# A nanobody against a Lachnospiraceae PaaI family thioesterase

The target was a PaaI family thioesterase from a Lachnospiraceae bacterium.

Target sequence: MEIIEIKEGYAKAVLRVDERKVNPIGSVHGGCLFTLADTTAGSAATSHGVWMTTLDADIHFMRPALHQKTLYAEANEIKRGANISLYSVSITDEEGAELVRATFTFASLHKPIEDMGPDNENR

Starting nanobody, numbered sequentially along the chain: EVQLVESGGGQVETGGSLRLSCQASGSTGSILIMAWFRQRPGKEREFVATIAVAAGTTTYGSSVKGRFTISRDNAKSTVYLQMNSLKPEDTAVYYCYAREYFRQSWGQGTQVTVSS

Computed backbone of the complex, before any changes:
């Protein structure tokens, strides 16, 4: 997956689907879709310059991701608090059909992004 | 991936100024922050300045605050470090840094030498 755009409180990502990402029926794994949503929302939440961590999430798999080669995720800020922030995520196919809708709650770590320098890569 | 290329280093007298540039290329849309770090002779790499790419918020290390300014040209994917009132203690290799959510990238570094 790849984050292709970040704006204040917003992120967009793209996922190219391959055989490693699908279950035996050919649908993209729900866990893969969750990871796409969480990463996209996390990027949007951290766009303000402070590390954030997922507190909870609610995800709805509204349509099976069958026969898609590319999926798009867009995260939008619903609410930004001092400690708690809320983000929505929509996952769409190449034709704009919404497959997944999610809501993510993030807690601020109150830690600037630069504090996770080169030696902290595996933490 | 993101690639970073620094420029603008050189030699300058105490009290002088230099402007460093860092051009980002590749998948730059995923960058959360860009920053400058430096490594002074015999010391560990230390934080100099950062800018949140989307929000424009800046932060500075205590030793450079008030003398250095980080800025960004969104159209060129370029970050600058304006270094004023330079001191011999500012002599270092200056590194550009970019942080994506999971990945980080470093430039090769540019030498700044401040003579007495």
């Amino acid at each position: 997956m790849e984050i292709i755009e970040i704006k204040e409180g917003y992120a967009k990502a793209v996922l190219r689907v391959d055989e490693r990402k699908v279950n035996p029926i050919g649908s993209v794994h729900g866990g893969c879709l969750f990871t796409l949503a969480d990463t996209t929302a996390g990027s949007a939440a951290t766009s303000h310059g402070v590390w954030m961590t997922t507190l909870d999430a609610d995800i709805h798999f509204m349509r099976p991701a069958l026969h898609q080669k590319t999926l798009y995720a867009e995260a939008n800020e619903i609410k930004r608090g001092a400690n708690i922030s809320l983000y929505s995520v929509s996952i769409t196919d190449e034709e704009g059909a919404e497959l997944v809708r999610a809501t993510f709650t993030f807690a601020s770590l109150h830690k600037p992004i630069e504090d996770m320098g080169p030696d902290n890569e595996n933490r | 991936e993101v690639q970073l290329v620094e420029s603008g280093g050189g030699q300058v007298e105490t009290g002088g100024s230099l402007r460093l540039s860092c051009q980002a290329s590749g998948s730059t849309g995923s960058i959360l922050i860009m920053a400058w770090f430096r490594q002074r002779p015999g010391k560990e790499r230390e934080f100099v300045a950062t800018i949140a790419v989307a929000a424009g918020t800046t932060t500075y290390g205590s030793s450079v605050k008030g003398r250095f300014t980080i800025s960004r040209d969104n159209a060129k994917s370029t970050v600058y470090l304006q270094m004023n009132s330079l001191k011999p203690e500012d002599t270092a290799v200056y590194y550009c840094y970019a942080r994506e959510y999971f990945r980080q990238s470093w430039g090769q570094g540019t030498q700044v030498t401040v003579s007495s």

All structures and binding outcomes here came from prediction, and none was measured.

## Trial 1: I31N + I33D

The starting nanobody served as the first template. In its CDR1, I31 grazed target I6, and I33 rested against target I113. The I31N + I33D variant probably bound far less strongly, and the template stayed. No reliable pose emerged. Polar groups may have been poor partners for the target's isoleucines, though neither edit was tested alone.

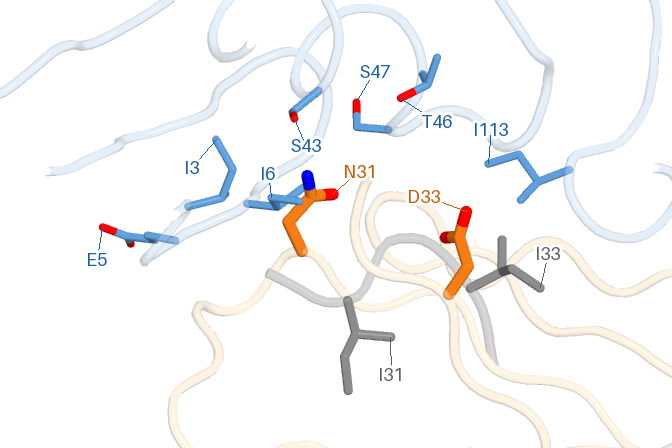
I31N + I33D overlaid on the template's pose near target I6 and I113, with old side chains gray, new ones orange and target residues blue. In every panel, a dashed line is a polar contact in that particular model; the text goes by what most predictions agree on, which may be fewer bonds.

## Trial 2: T57R + F102L

T57 in CDR2 had no steady partner, while F102 in CDR3 leaned on target T39. Within the binder, T57R + F102L increased predicted affinity, and the variant became the template. R57 formed a salt bridge with target E114 and a hydrogen bond to the backbone of target G49, while L102 kept the T39 contact. The long, positively charged arginine plausibly reached partners that threonine could not, although the leucine may also have helped.

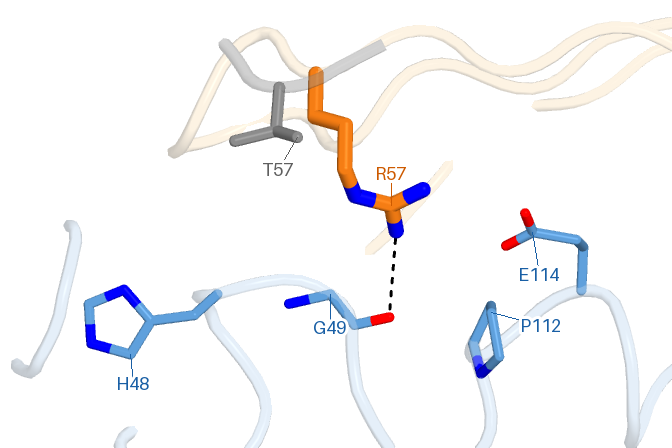
T57R with target G49 and E114.

## Trial 3: S30D + R99F

S30 in CDR1 lay against target I3, and R99 in CDR3 against target W51 and I113. S30D + R99F was expected to weaken binding greatly and was dropped. The complex could not be modelled with confidence. Together the edits made the binder more negative, which may have suited this glutamate-rich site poorly.

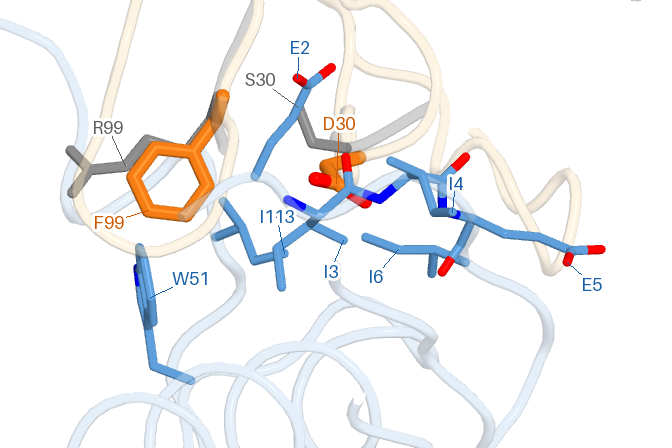
S30D + R99F overlaid on the template's pose near target I3, W51 and I113.

## Trial 4: I33Y + A55R + Y97I + Q104H

I33 contacted target I113 and E114, and A55 in CDR2 contacted target E8. In CDR3, Y97 and Q104 only brushed the target around G117 and P118. Had the binder taken on these edits, the predicted result would have been a large loss of binding, so the template stood. No dependable pose was found. Tyrosine may have crowded position 33, but the cause could not be isolated.

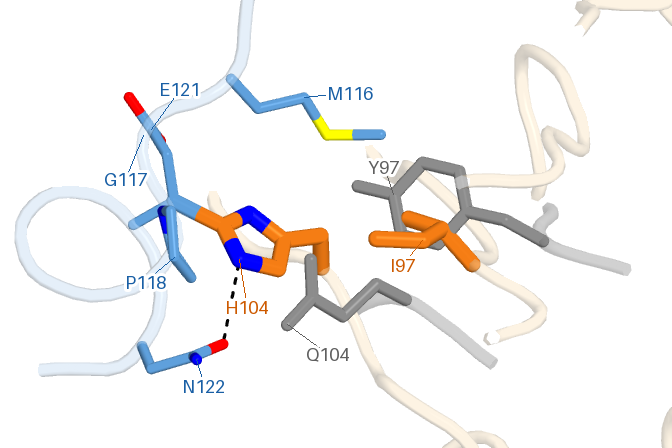
Y97I + Q104H near target G117, P118 and E121.

## Trial 5: I33G + R57L

I33 sat against target I113 and E114, while R57 bonded to target G49 and E114. Relative to the template, I33G + R57L greatly weakened the modelled association and was not kept. The binder adopted a different pose, with G33 skimming target I3 and L57 lacking a steady partner. Leucine could not make arginine's polar bonds and glycine offered no side chain, so both anchors to this target loop were probably lost.

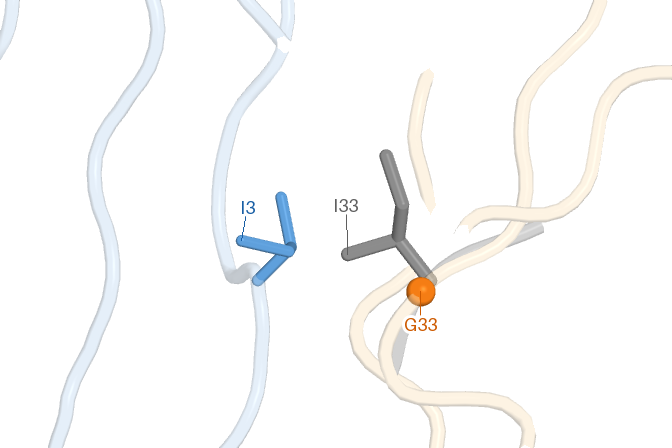
I33G near target I3, with the old binder overlaid on the new pose.

## Trial 6: G29A + I33A

G29 in CDR1 shared a backbone hydrogen bond with target I6, and I33 touched target I113 and E114. G29A + I33A likely favored complex formation, and both edits entered the template. A29 settled against target I4 in place of the hydrogen bond, while A33 retained only I113. Methyl groups may have supplied nonpolar contact without crowding, but their separate contributions were unknown.

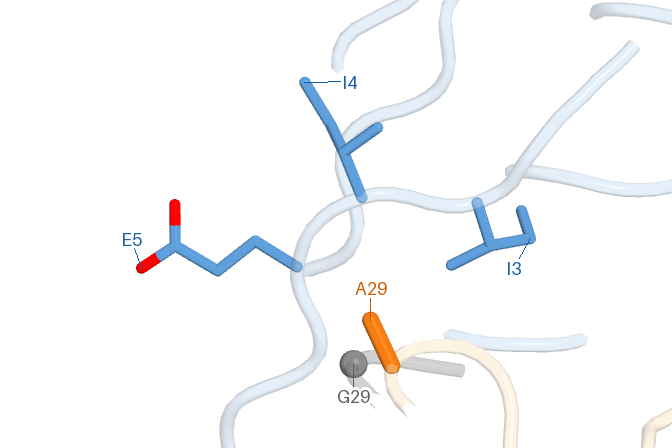
G29A beside target I3, I4 and E5.

## Trial 7: L32I + A52Y + A55P + T59I

L32 in CDR1 nestled among target I6, S43, T46, S47 and I113. In CDR2, A55 met target E8, while A52 and T59 grazed target G49 and E114, respectively. This variant probably bound far less strongly and was set aside.

I32 kept only T46 and S47. Y52 gained contact with G49 and I113 and a hydrogen bond to E114, but binder R57 lost its bond to G49 and binder T50 left E114. Isoleucine's branch near the backbone may have fitted poorly, and the bulky tyrosine may have displaced its neighbors.

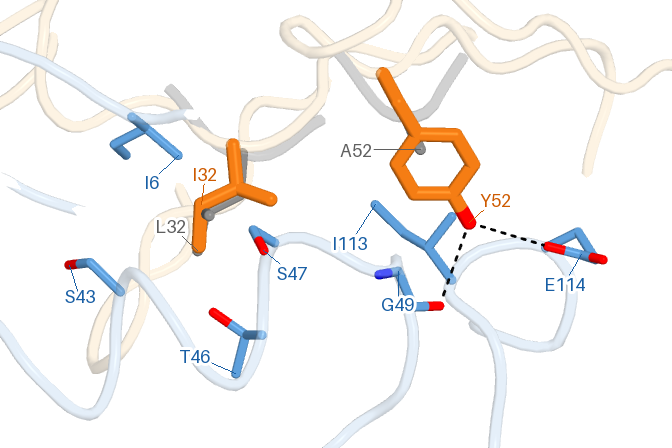
L32I + A52Y with target T46, S47, G49, I113 and E114.

## Trial 8: A54L + E100N

A54 in CDR2 touched target K7, and E100 in CDR3 lay at the edge of target W51. Within the binder, A54L + E100N decreased predicted affinity, leaving the template unchanged. L54 met target S47 instead of K7, and N100 remained marginal. Binder L32, F47 and R99 lost contact with target I6, E114 and I113, respectively. Those losses may have outweighed small gains elsewhere, but could not be assigned to either edit.

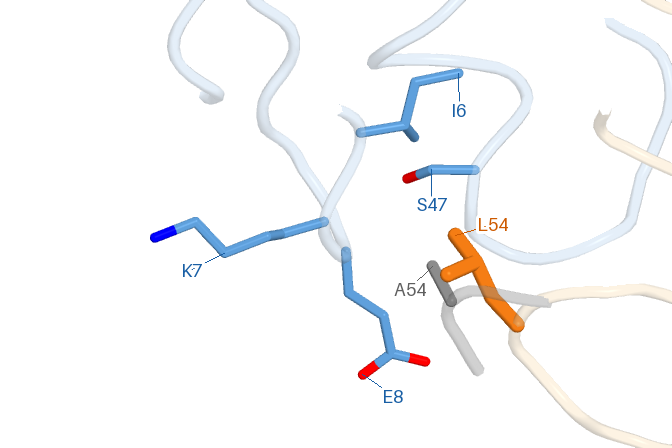
A54L near target K7 and S47.

## Trial 9: Y97R + Y101F

Y97 lightly touched target M116, whereas Y101 in CDR3 fitted against target T39, G42, S43 and W51. Y97R + Y101F was expected to weaken binding and was not carried forward. R97 made only glancing contacts, and F101 kept T39 and G42 but lost S43 and W51. Tyrosine's hydroxyl may have helped seat the ring against this partly polar helix, although the new charge at 97 could also have been costly.

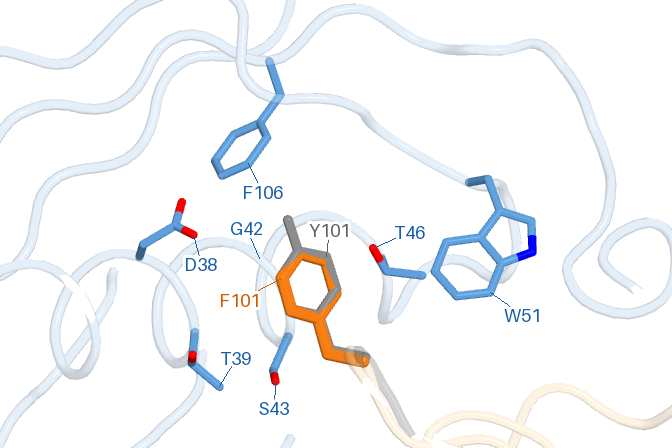
Y101F with target T39, G42, S43 and W51.

## Trial 10: I31V + A54H + R57M + R99Q

I31 skimmed target I6, A54 touched target K7, R57 bonded to target G49, and R99 lay against target W51 and I113. Had the binder taken on these edits, a large loss of binding would have been expected, so the template remained. The variant had no trustworthy pose. Removing both arginines may have cost reach and attraction to the acidic target.

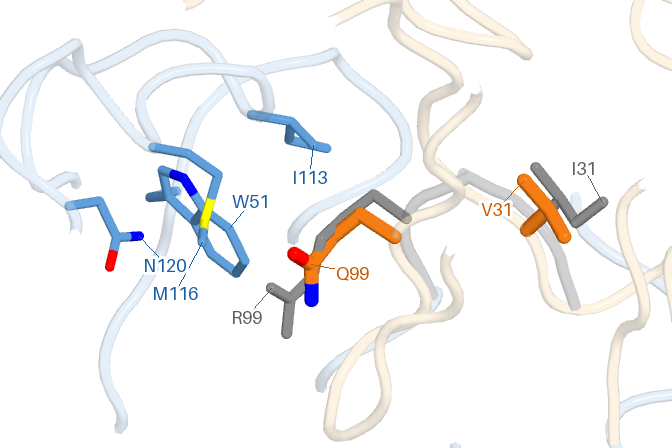
I31V + R99Q in a view showing target W51, I113 and M116.

## Trial 11: L32D + E100V

L32 contacted target I6, I113 and the helix from S43 to S47, while E100 just reached target W51. Relative to the template, L32D + E100V sharply weakened the predicted association and was discarded. No convincing complex formed. Since position 100 was peripheral, the likelier cause was placing a carboxylate, which is costly to strip of water, in leucine's snug site.

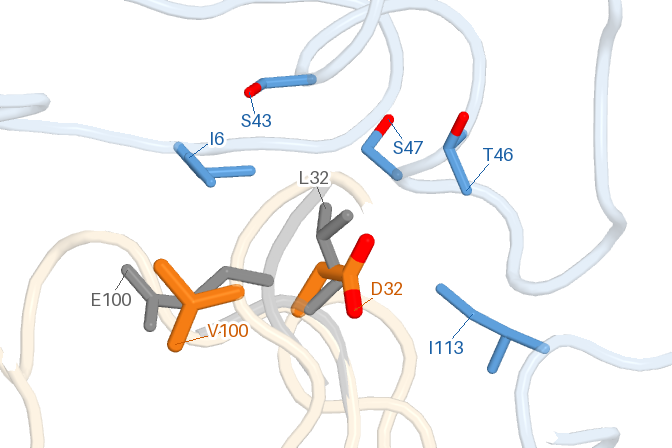
L32D + E100V overlaid on the template's pose near target I6, T46, S47 and I113.

## Trial 12: R99V + Y101R

R99 spanned target W51 and I113, and Y101 covered target T39, G42, S43 and W51. R99V + Y101R likely disfavored complex formation, and the template was retained. The shorter V99 reached only W51. R101 hydrogen-bonded to target T46 and the backbone of target M52 but gave up S43 and W51. The new bonds apparently did not repay the lost packing.

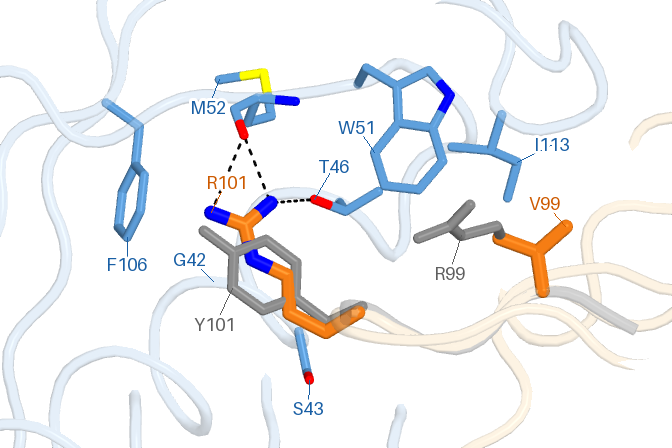
R99V + Y101R with target T46, W51, M52 and I113.

## Trial 13: R57T + T59F + Y97F + R99W

R57 bonded to target G49, and R99 contacted target W51 and I113. T59 and Y97 brushed target E114 and M116, respectively. The variant probably bound far less strongly and was not adopted. It took a different pose, with T57 bonded to the backbone of target I4, F59 against target K7, and W99 against target I6 and S43 and bonded to T46. Losing both arginines may have undermined the original arrangement, and the added aromatic rings did not appear to compensate.

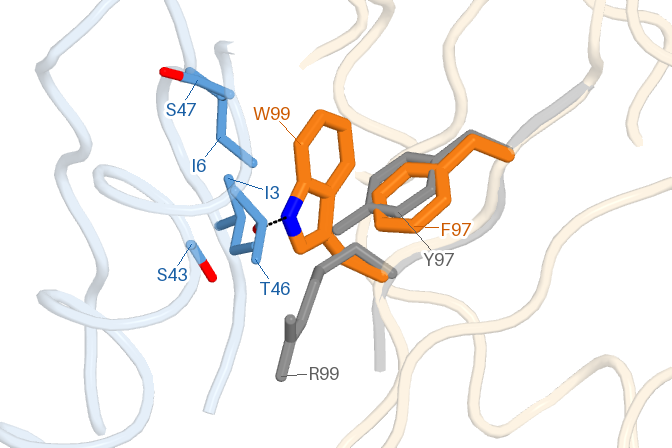
Y97F + R99W near target I6, S43 and T46, with the old binder overlaid on the new pose.

## Trial 14: A29G + A33V + A54L + A55S

Binder A29, A33, A54 and A55 touched target I4, I113, K7 and E8, respectively. Within the binder, these edits greatly decreased predicted affinity, and the template held.

The pose shifted. G29 regained its backbone bond to target I6, V33 added target E114, L54 added target S47, and S55 had no steady partner. Binder R99 traded I113 for a salt bridge with target D119, and binder R57 lost its bond to target G49. Undoing the alanines at 29 and 33 may have been costly, but the contacts did not explain so large a drop.

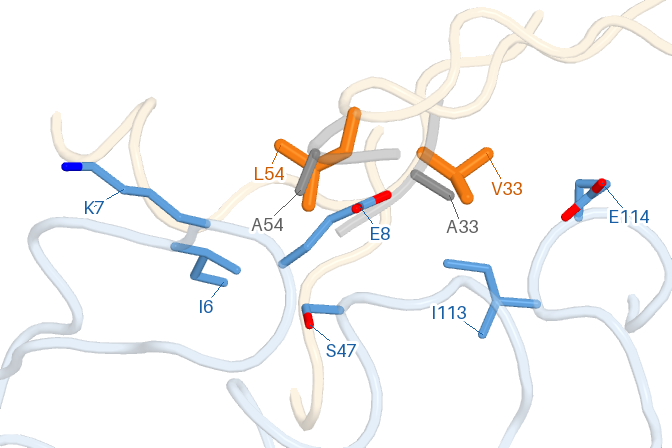
A33V + A54L with target K7, S47, I113 and E114.

## Trial 15: S30R + A33I + R57N + Y101F

S30 touched target I3, A33 touched target I113, R57 bonded to target G49, and Y101 lay across target T39, G42, S43 and W51. The combination was expected to weaken binding severely and was rejected. Its pose was too uncertain to interpret. Edits at 57 and 101 had appeared in earlier setbacks, and isoleucine at 33 had been tolerated before, so no single cause stood out.

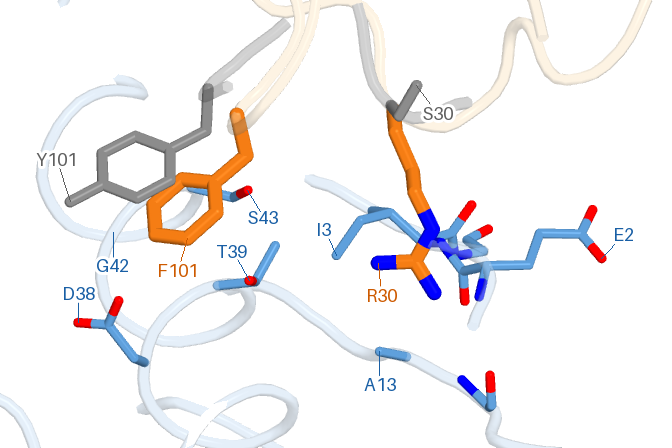
S30R + Y101F overlaid on the template's pose near target I3, T39, G42 and S43.

## Trial 16: S30G + A54L + A55S + Q104G

S30, A54 and A55 contacted target I3, K7 and E8, respectively, and Q104 grazed target M116. Were the binder to take on these edits, the predicted result would be improved binding, and the variant became the template.

The pose shifted. L54 spanned target K7 and S47, G30 touched the target only lightly, and S55 and G104 had no steady partners. Framework residues F37 and F47 closed onto target M116, with F47 also meeting G117, although binder L32 lost target I6 and binder R57 lost its G49 bond. The glycines may have made room for phenylalanine to meet the flexible, nonpolar methionine. A54L and A55S had both appeared in a much poorer variant, so their value seemed to depend on context.

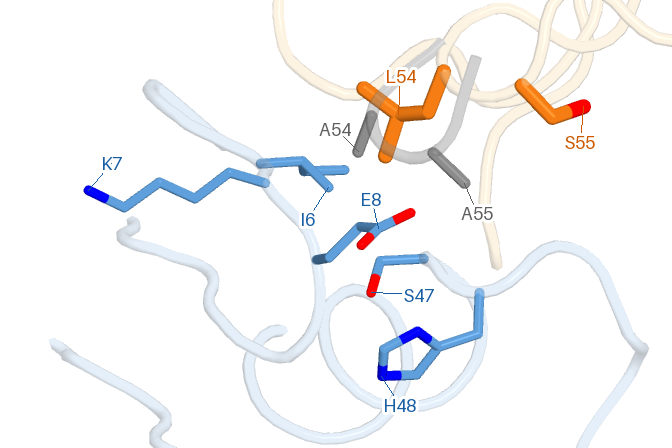
A54L + A55S with target K7, E8 and S47.

## Trial 17: Y101R + L102T

Y101 rested on target T39, G42 and S43, and L102 on target T39. Relative to the template, Y101R + L102T weakened the modelled association and was not kept. R101 hydrogen-bonded to target T46 and the backbones of G42 and M52, but neither new residue held T39. As in trial 12, added hydrogen bonds seemed a poor exchange for packing against the helix.

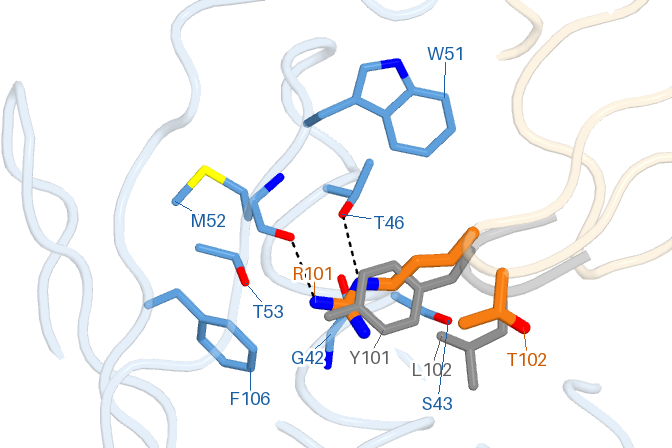
Y101R + L102T near target G42, T46 and M52.

## What the target wanted from a binder

The best design came from trial 16 and carried G29A + S30G + I33A + A54L + A55S + T57R + F102L + Q104G. It had a confidently modelled interface and was predicted to bind far better than the starting nanobody.

Final sequence: EVQLVESGGGQVETGGSLRLSCQASGSTAGILAMAWFRQRPGKEREFVATIAVLSGRTTYGSSVKGRFTISRDNAKSTVYLQMNSLKPEDTAVYYCYAREYLRGSWGQGTQVTVSS

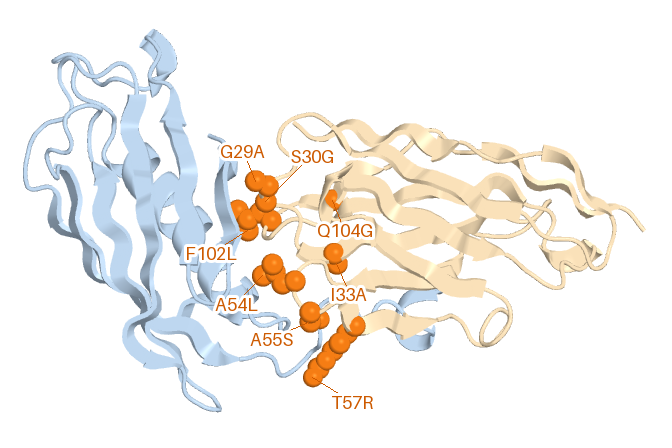
The final complex, with the target pale blue, the binder pale orange and side chains that differ from the start as orange spheres.

The predictions favored close packing along the target's helix, with binder Y101 against T39, G42 and S43, a hydrophobic residue at 102 against T39, and binder L32 against T46 and W51. Arginine was preferred at 99, against target W51, and at 57, beside target E114. On that same target loop, binder T59 hydrogen-bonded to the E114 backbone, while binder F37, F47 and Y97 surrounded M116 with aromatic rings. Small residues suited 29, 30, 33 and 104, and leucine at 54 served only in the right surroundings.

The predictions disfavored aspartate in CDR1, replacing either arginine, and trading the tyrosine at 101 for phenylalanine or arginine, even when new hydrogen bonds formed. Because every trial combined edits, these preferences were inferred from patterns rather than isolated.